Designing an antibody Fv against KhpA

The site on KhpA, an RNA-binding protein from an Actinomycetota bacterium, mixes arginines with small nonpolar residues along a helical stretch, beside a strand region bearing both charges. A binder must cover the nonpolar surface while accommodating charged groups and backbone that would otherwise bond to water.

Target sequence: MSDEHATEMVARFARAMVEHPEEVSAVLGEDRGEPCVDLFVAEADRGQVIGRGGRGAHALRILLRAATGPRSAGGLGLRIVD

Starting Fv: VH: QVQLQESGPGLVKPSETLSLTCTVSGGSNPFLKYEWGWIRQPPGKGLEWIGSIILSDVTSYNPSLKSRVTISVDTSKNQFSLKMNSMTAADTAVYYCARIDLGGEEGGVFRLQSYFDYWGQGTLVTVSS VL: QSALTQPPSVSGAPGQRVAISCTGSSANIGAGSYVHWYQQLPRTAPKLLIYGNNKRPSGVPDRFSGSQSGTSASLVITGLQPEDEADYFCQSVDKSLNAYVFGTGTKVTVL

Co-folded model of the target and the binder:
Amino acid sequence: MSDEHATEMVARFARAMVEHPEEVSAVLGEDRGEPCVDLFVAEADRGQVIGRGGRGAHALRILLRAATGPRSAGGLGLRIVD
Amino acid sequence: QVQLQESGPGLVKPSETLSLTCTVSGGSNPFLKYEWGWIRQPPGKGLEWIGSIILSDVTSYNPSLKSRVTISVDTSKNQFSLKMNSMTAADTAVYYCARIDLGGEEGGVFRLQSYFDYWGQGTLVTVSS
Amino acid sequence: QSALTQPPSVSGAPGQRVAISCTGSSANIGAGSYVHWYQQLPRTAPKLLIYGNNKRPSGVPDRFSGSQSGTSASLVITGLQPEDEADYFCQSVDKSLNAYVFGTGTKVTVL
């Protein structure tokens, strides 16, 4: 599975989690020279994707792992873009 | 504290299907929060990841075993299970269930670590006529 | 062909230092995958010893340390004690296999 395919899968899973799936998009970007999925969601949906209180971001960890399999621990990052 | 316990038959005939269950107890139980995996170890040999499950229904399998393996969750019983078809003598091993902690965040970017933090005691499965 | 290779055995006297290598490739450790280490005492399940290359869970003595460089990782045991006699496994992720992979294992013997 390529990083581009993983990016598409992250967007699919995020759309299933939110109230405004039409505002979800994801692009493959970079963080300090390493690949990173940049995920965009509606402002109102950020709490559901980041998790309650913004701490731990358990939903984002689960999303990345579910979308990409074990390889998600192999250097591909994920972040929510404002 | 989380505890995991494997259960199932210790003897399987060649060509038959292995069926094991892991019961998860202690702590908060979120099959939605952690990844849950099966690992095996042939006697005197190394460890091999068989497969795992996240979100109660998203599975990942070792490519070498994928055609023979099914992992599932029964959330009402706090259990997840392994089925492995077409067993042979080469499949004789101690089978472990384990929890996988995804961990990992660096400066707002999530880069997962994915380590096996709690293991069951293991159950020996022998494939013999 | 294991994705992560370890020496089959290492030995040391009580109080000595031993090091265990874990040699990977550009598909795993060299791609930025984290390395974790497990201790397996005789007839027991593996136990997490080091995670995230170099972090110790609570309860693991500071004589155990881990490091990673390039495509390889290392576990170092200082002040070797008789209870350290066990099998040690590294573990990481292989991006080409899309799989969790364990090292071949190292038996540590205390002389």

Nothing here is measured: the structures are predicted, and each effect reflects how the modelled interface is rated. Numbering runs sequentially along each chain. Binder residues are marked heavy or light; unmarked residues belong to KhpA. Each candidate is built from and compared with the template, the best design so far, which changes only when a candidate ranks better.

1. What do heavy p.Ser114Glu and light p.Tyr34Leu do together? The candidate ranks worse. In CDR-H3, heavy Glu114 forms a salt bridge with Arg65, where serine only grazed Ala73, and light Leu34 gains contact with Ser72 and Ala73. However, heavy Trp49 and Ser60 lose Pro70, so the new contacts may come at the expense of existing ones.

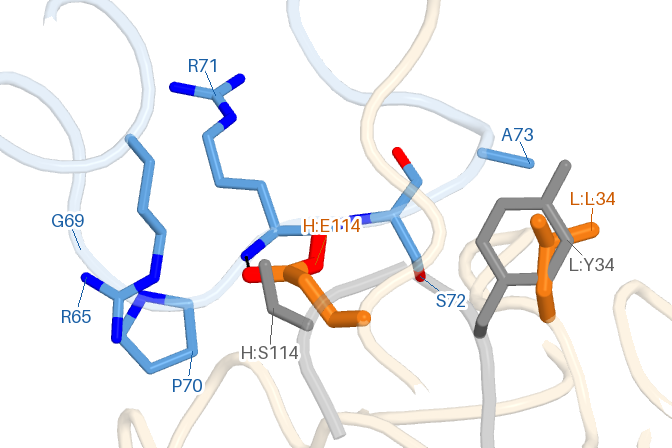
Heavy p.Ser114Glu and light p.Tyr34Leu near Arg65 and Pro70 to Ala73, with old side chains gray, new ones orange and target residues blue. The close-ups each come from a single predicted structure, whose polar contacts are dashed; the discussion ignores those that don't recur across predictions.

2. How does heavy p.Leu102Glu fare with light p.Val93Tyr? It ranks worse, and the binder adopts a different pose. Heavy Leu102 lay against Arg61, Ile62 and Arg65, whereas glutamate pairs with Arg52. In CDR-L3, tyrosine keeps none of valine's hold on Pro70, Arg71 and Ala73. Both nonpolar contacts may help position the Fv.

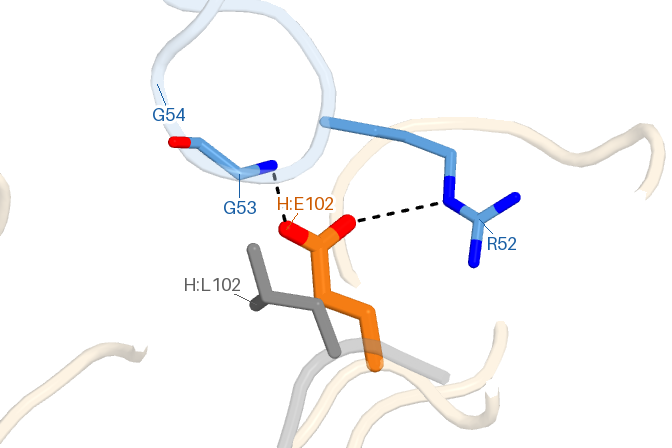
Heavy p.Leu102Glu near Arg52, Gly53 and Gly54, with the old binder superimposed on the new pose.

3. What follows from heavy p.Leu55Tyr and p.Ser60Ala in CDR-H2? The ranking stays about level. Tyrosine meets Ile62 as leucine did, and alanine retains Pro70. Heavy positions 52 and 60 lose their hydrogen bonds to Arg65, which suggests that these bonds contribute little.

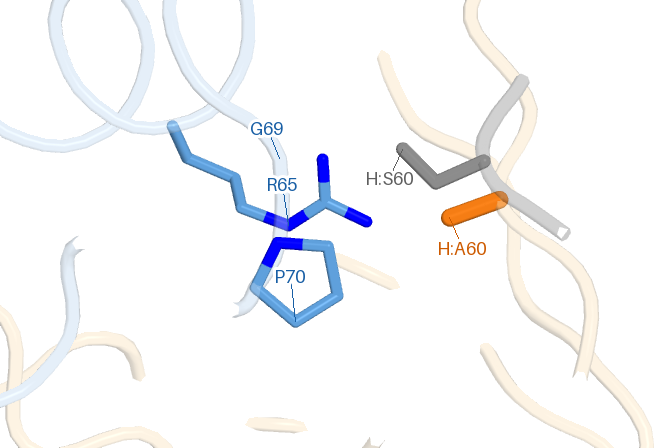
Heavy p.Ser60Ala beside Arg65, Gly69 and Pro70.

4. What happens with heavy p.Lys33Leu and p.Ser60Tyr? This candidate ranks far better and becomes the template. Heavy Tyr60 gives up serine's bond to Arg65, but lies against Gly69 and Pro70 and hydrogen-bonds to the backbone of Ala66 and Gly69. A flat ring with a polar tip plausibly suits such exposed backbone. In CDR-H1, heavy Leu33 keeps lysine's contact with His58 and adds a bond through its own backbone. Either replacement may contribute.

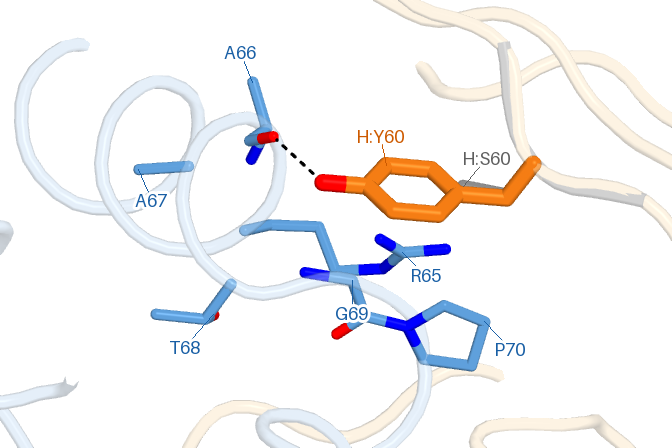
Heavy p.Ser60Tyr along Arg65 to Pro70, with the old binder superimposed on the new pose.

5. Where do heavy p.Gly103Arg and light p.Val93Leu leave the design? It ranks far worse. Glycine only brushed Arg61, while arginine brings a positive charge against it, probably causing repulsion. Light Leu93 retains Ala73 but loses valine's contacts with Arg71 and Gly74. CDR-H2 also loses contacts with Ala66.

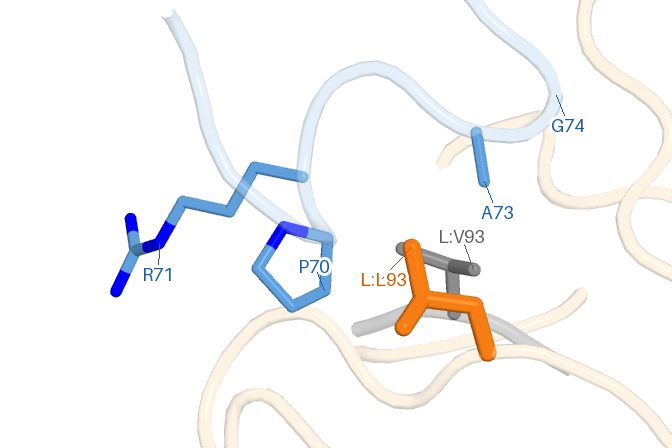
Light p.Val93Leu near Pro70, Arg71, Ala73 and Gly74.

6. What is the effect of heavy p.Tyr34Asn with heavy p.Phe110Tyr? The two designs rank about equally. Heavy position 34 only skims Ile62 with either residue. Heavy Tyr110 preserves the ring contact with Arg61 and the backbone bond to Leu78, and also touches Ala57, so the added hydroxyl appears tolerated.

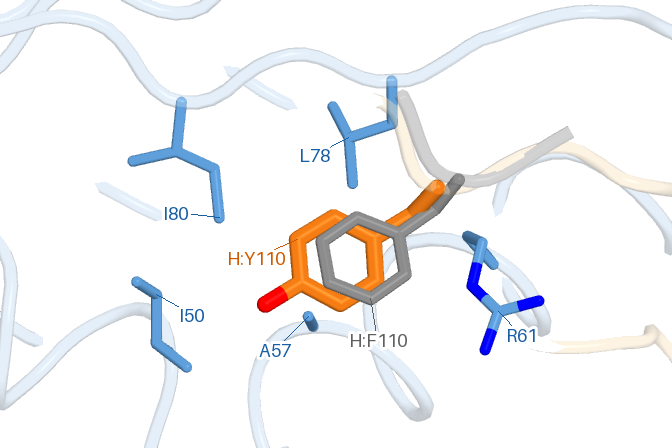
Heavy p.Phe110Tyr among Ile50, Ala57, Arg61, Leu78 and Ile80.

7. How do heavy p.Tyr34Arg and p.Ser114Asp compare with the template? Together they rank worse. Heavy Arg34 has no steady target contact, and its neighbor, heavy Leu33, loses packing against His58. Aspartate turns serine's faint contact with Arg65 into a salt bridge, but heavy Leu112 loses its backbone bond to Leu76. An acid at heavy 114 again seems to disturb nearby contacts, though neither acid is tested alone.

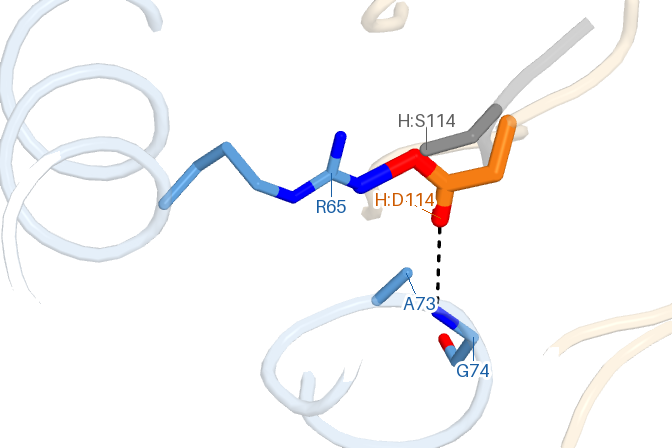
Heavy p.Ser114Asp near Arg65, Ala73 and Gly74.

8. What comes of heavy p.Leu112Ile and light p.Asn98Val? The result ranks worse. Isoleucine still contacts Leu64, Arg65 and Ser72, but its backbone bonds to Gly74 instead of Leu76, perhaps because the altered shape shifts the loop. Light Val98 rests on Pro70 and Arg71, yet its side chain cannot supply asparagine's hydrogen bond to the Arg71 backbone.

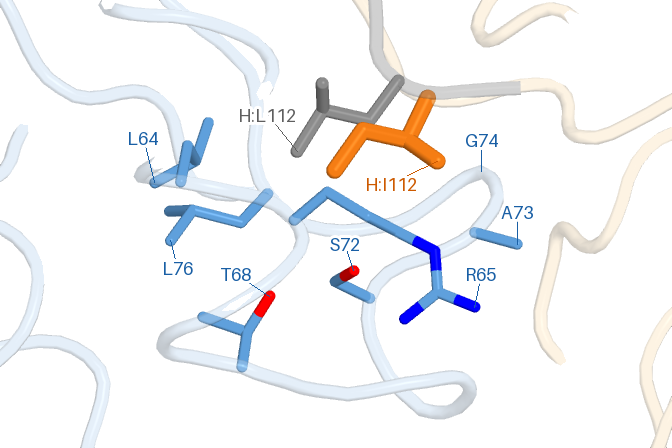
Heavy p.Leu112Ile near Leu64, Arg65 and Ser72 to Gly74, with Leu76.

9. What do heavy p.Tyr60Pro and p.Gln113Asn bring? The candidate ranks far worse. Proline merely grazes Arg65, losing tyrosine's bonds to Ala66 and Gly69 and its cover over Pro70. Heavy position 113 gives up only a faint contact with Ala73, so losing tyrosine is the likelier cause.

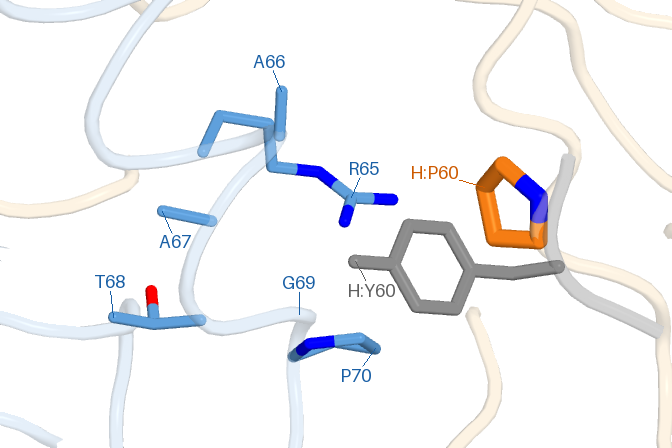
Heavy p.Tyr60Pro along Arg65 to Pro70.

10. How does the design respond to heavy p.Leu55Lys and light p.Asn98Tyr? It ranks far worse. Lysine keeps leucine's contact with Ile62, loses Ala66 and places a charge beside a nonpolar patch. Light Tyr98, like valine earlier, touches Pro70 and Arg71 without asparagine's hydrogen bond. Heavy Tyr60 also loses its bond to Gly69, so several losses may add up.

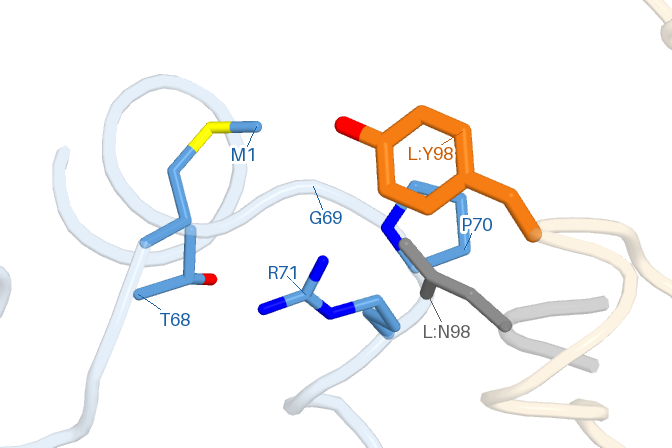
Light p.Asn98Tyr near Met1 and Thr68 to Arg71.

11. What results from heavy p.Tyr60Leu with light p.Gly32Leu? This pair ranks far worse. In CDR-L1, leucine reaches Arg32 and Glu34 and makes a backbone bond to Gly74, where glycine had only faint contacts. Heavy Leu60, however, loses tyrosine's hydrogen bonds and scarcely meets Arg65 and Gly69. Nonpolar bulk alone seems insufficient at heavy 60.

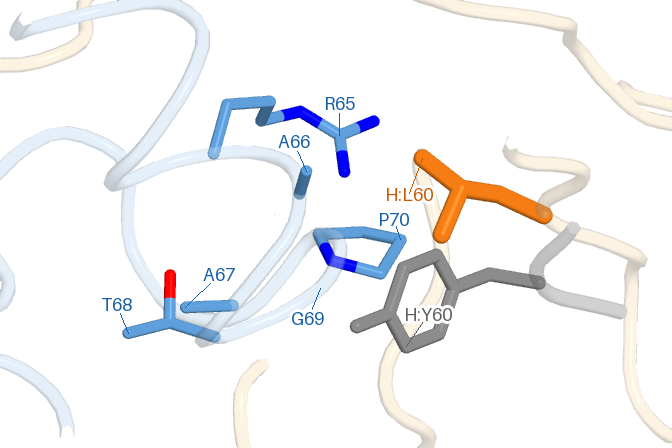
Heavy p.Tyr60Leu along Arg65 to Pro70.

12. How do heavy p.Ser114Ala and light p.Gly32Arg perform? The candidate ranks better and takes over as template. Light Arg32 forms a salt bridge with Glu34, which glycine only brushed. Heavy Ala114, like serine, stays in faint contact with Arg65 and Ala73, while heavy Gln113 gains a bond to Arg65 through its own backbone. The charge pair is a plausible reason, although alanine may help too.

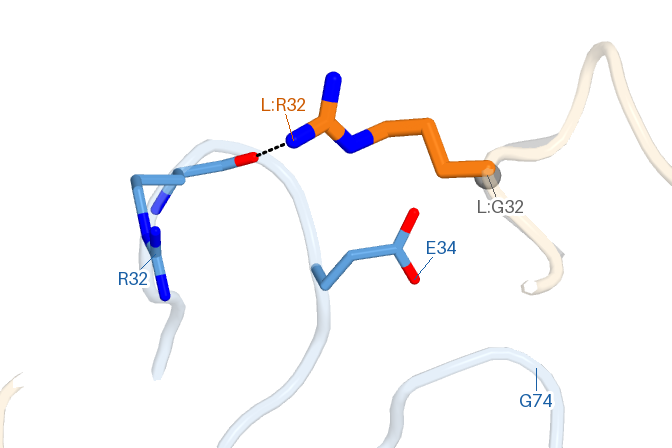
Light p.Gly32Arg near target Arg32, Glu34 and Gly74.

13. What changes with heavy p.Leu55Val and p.Phe110His? The design ranks worse. The shorter valine hardly reaches Ile62 and Ala66, both of which leucine covered. Histidine keeps the backbone bond to Leu78 and adds a hydrogen bond to Arg61, but loses phenylalanine's contact with Ala57. Reduced nonpolar cover may outweigh the new bond.

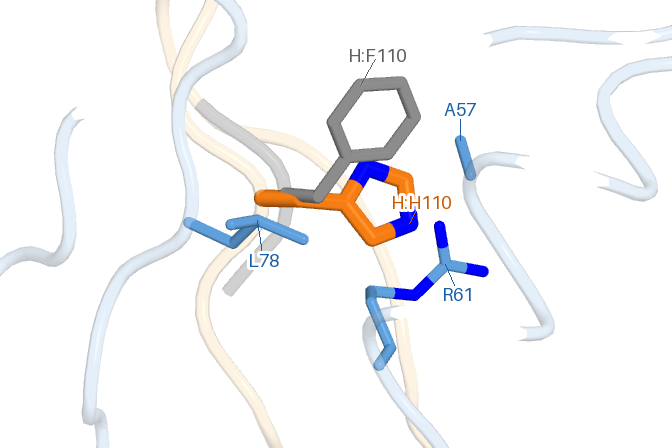
Heavy p.Phe110His near Ala57, Arg61 and Leu78.

14. What about heavy p.Leu112Phe with light p.Arg32Gly? This combination ranks worse. Restoring glycine removes the salt bridge to Glu34. Phenylalanine keeps leucine's side-chain neighbors, but its backbone bonds to Gly74 rather than Gly75 and Leu76, echoing the shift with isoleucine. Either change could explain the decline.

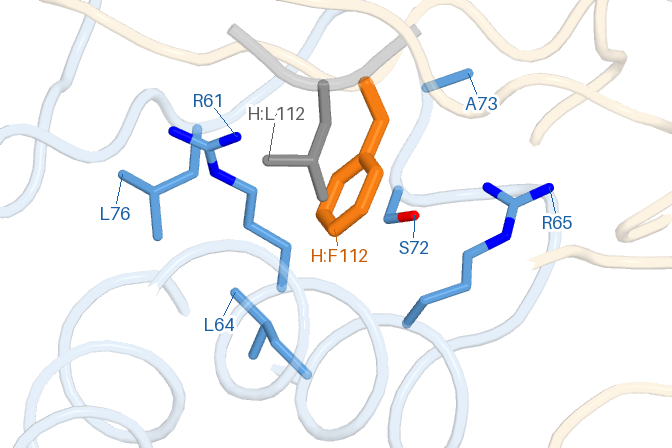
Heavy p.Leu112Phe among Arg61, Leu64, Arg65, Ser72, Ala73 and Leu76.

15. What do heavy p.Leu32Phe and p.Leu33Arg do in CDR-H1? The ranking is essentially unchanged. Heavy position 32 only skims Ile62 either way. Heavy Arg33 loses Ala59 but keeps both the packing and the backbone-mediated bond to His58. This tolerance suggests that heavy Tyr60 mattered more than heavy Leu33 when they arrived together.

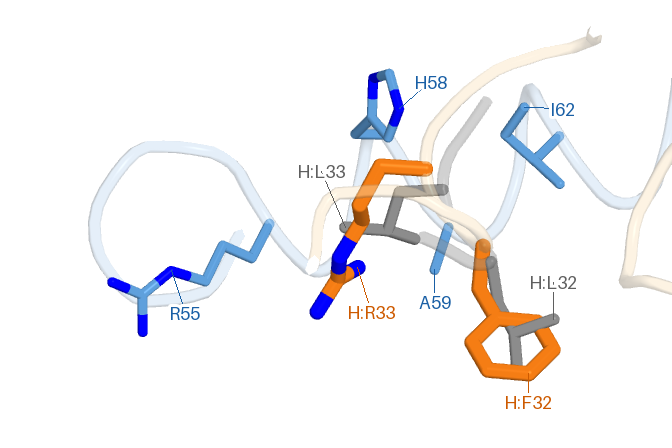
Heavy p.Leu32Phe and p.Leu33Arg near Arg55, His58, Ala59 and Ile62.

The best design overall is candidate 12, which carries heavy p.Lys33Leu, p.Ser60Tyr and p.Ser114Ala with light p.Gly32Arg. It ranks far better than the starting Fv, and its interface is predicted with confidence.

Final Fv: VH: QVQLQESGPGLVKPSETLSLTCTVSGGSNPFLLYEWGWIRQPPGKGLEWIGSIILSDVTYYNPSLKSRVTISVDTSKNQFSLKMNSMTAADTAVYYCARIDLGGEEGGVFRLQAYFDYWGQGTLVTVSS VL: QSALTQPPSVSGAPGQRVAISCTGSSANIGARSYVHWYQQLPRTAPKLLIYGNNKRPSGVPDRFSGSQSGTSASLVITGLQPEDEADYFCQSVDKSLNAYVFGTGTKVTVL

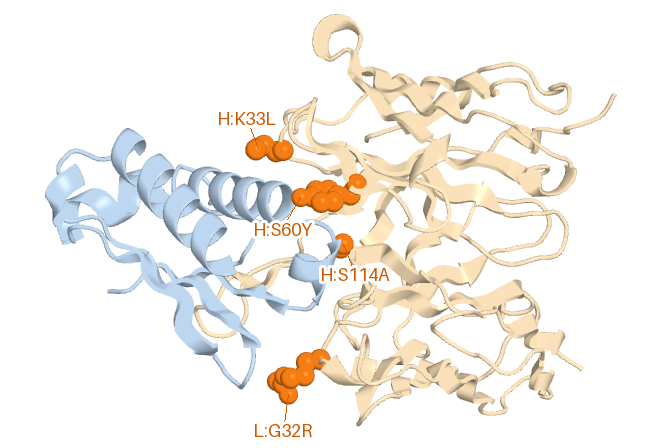
The final complex, with the target pale blue, the binder pale orange and side chains that differ from the start as orange spheres.

What does this target want from a binder? Along the helical stretch, the predictions favor tyrosine at heavy 60, covering Gly69 and Pro70 while bonding to backbone. They favor substantial nonpolar side chains at heavy 55 and 102 around Ile62, phenylalanine or tyrosine at heavy 110, and leucine at heavy 112, whose backbone pairs with the target strand. Heavy 103 and 114 appear best kept small and uncharged. On the light chain, they favor arginine at 32 opposite Glu34, compact valine at 93 and hydrogen-bonding asparagine at 98. Heavy Glu35 and Arg111, never varied, supply modelled salt bridges to Arg65 and Asp31.

The predictions disfavor a positive charge against Arg61, an extra acid at heavy 114, lysine or valine at heavy 55, and replacements that trade hydrogen bonds to the target backbone for bulk. Because every candidate combines replacements, these preferences for individual positions remain inferences.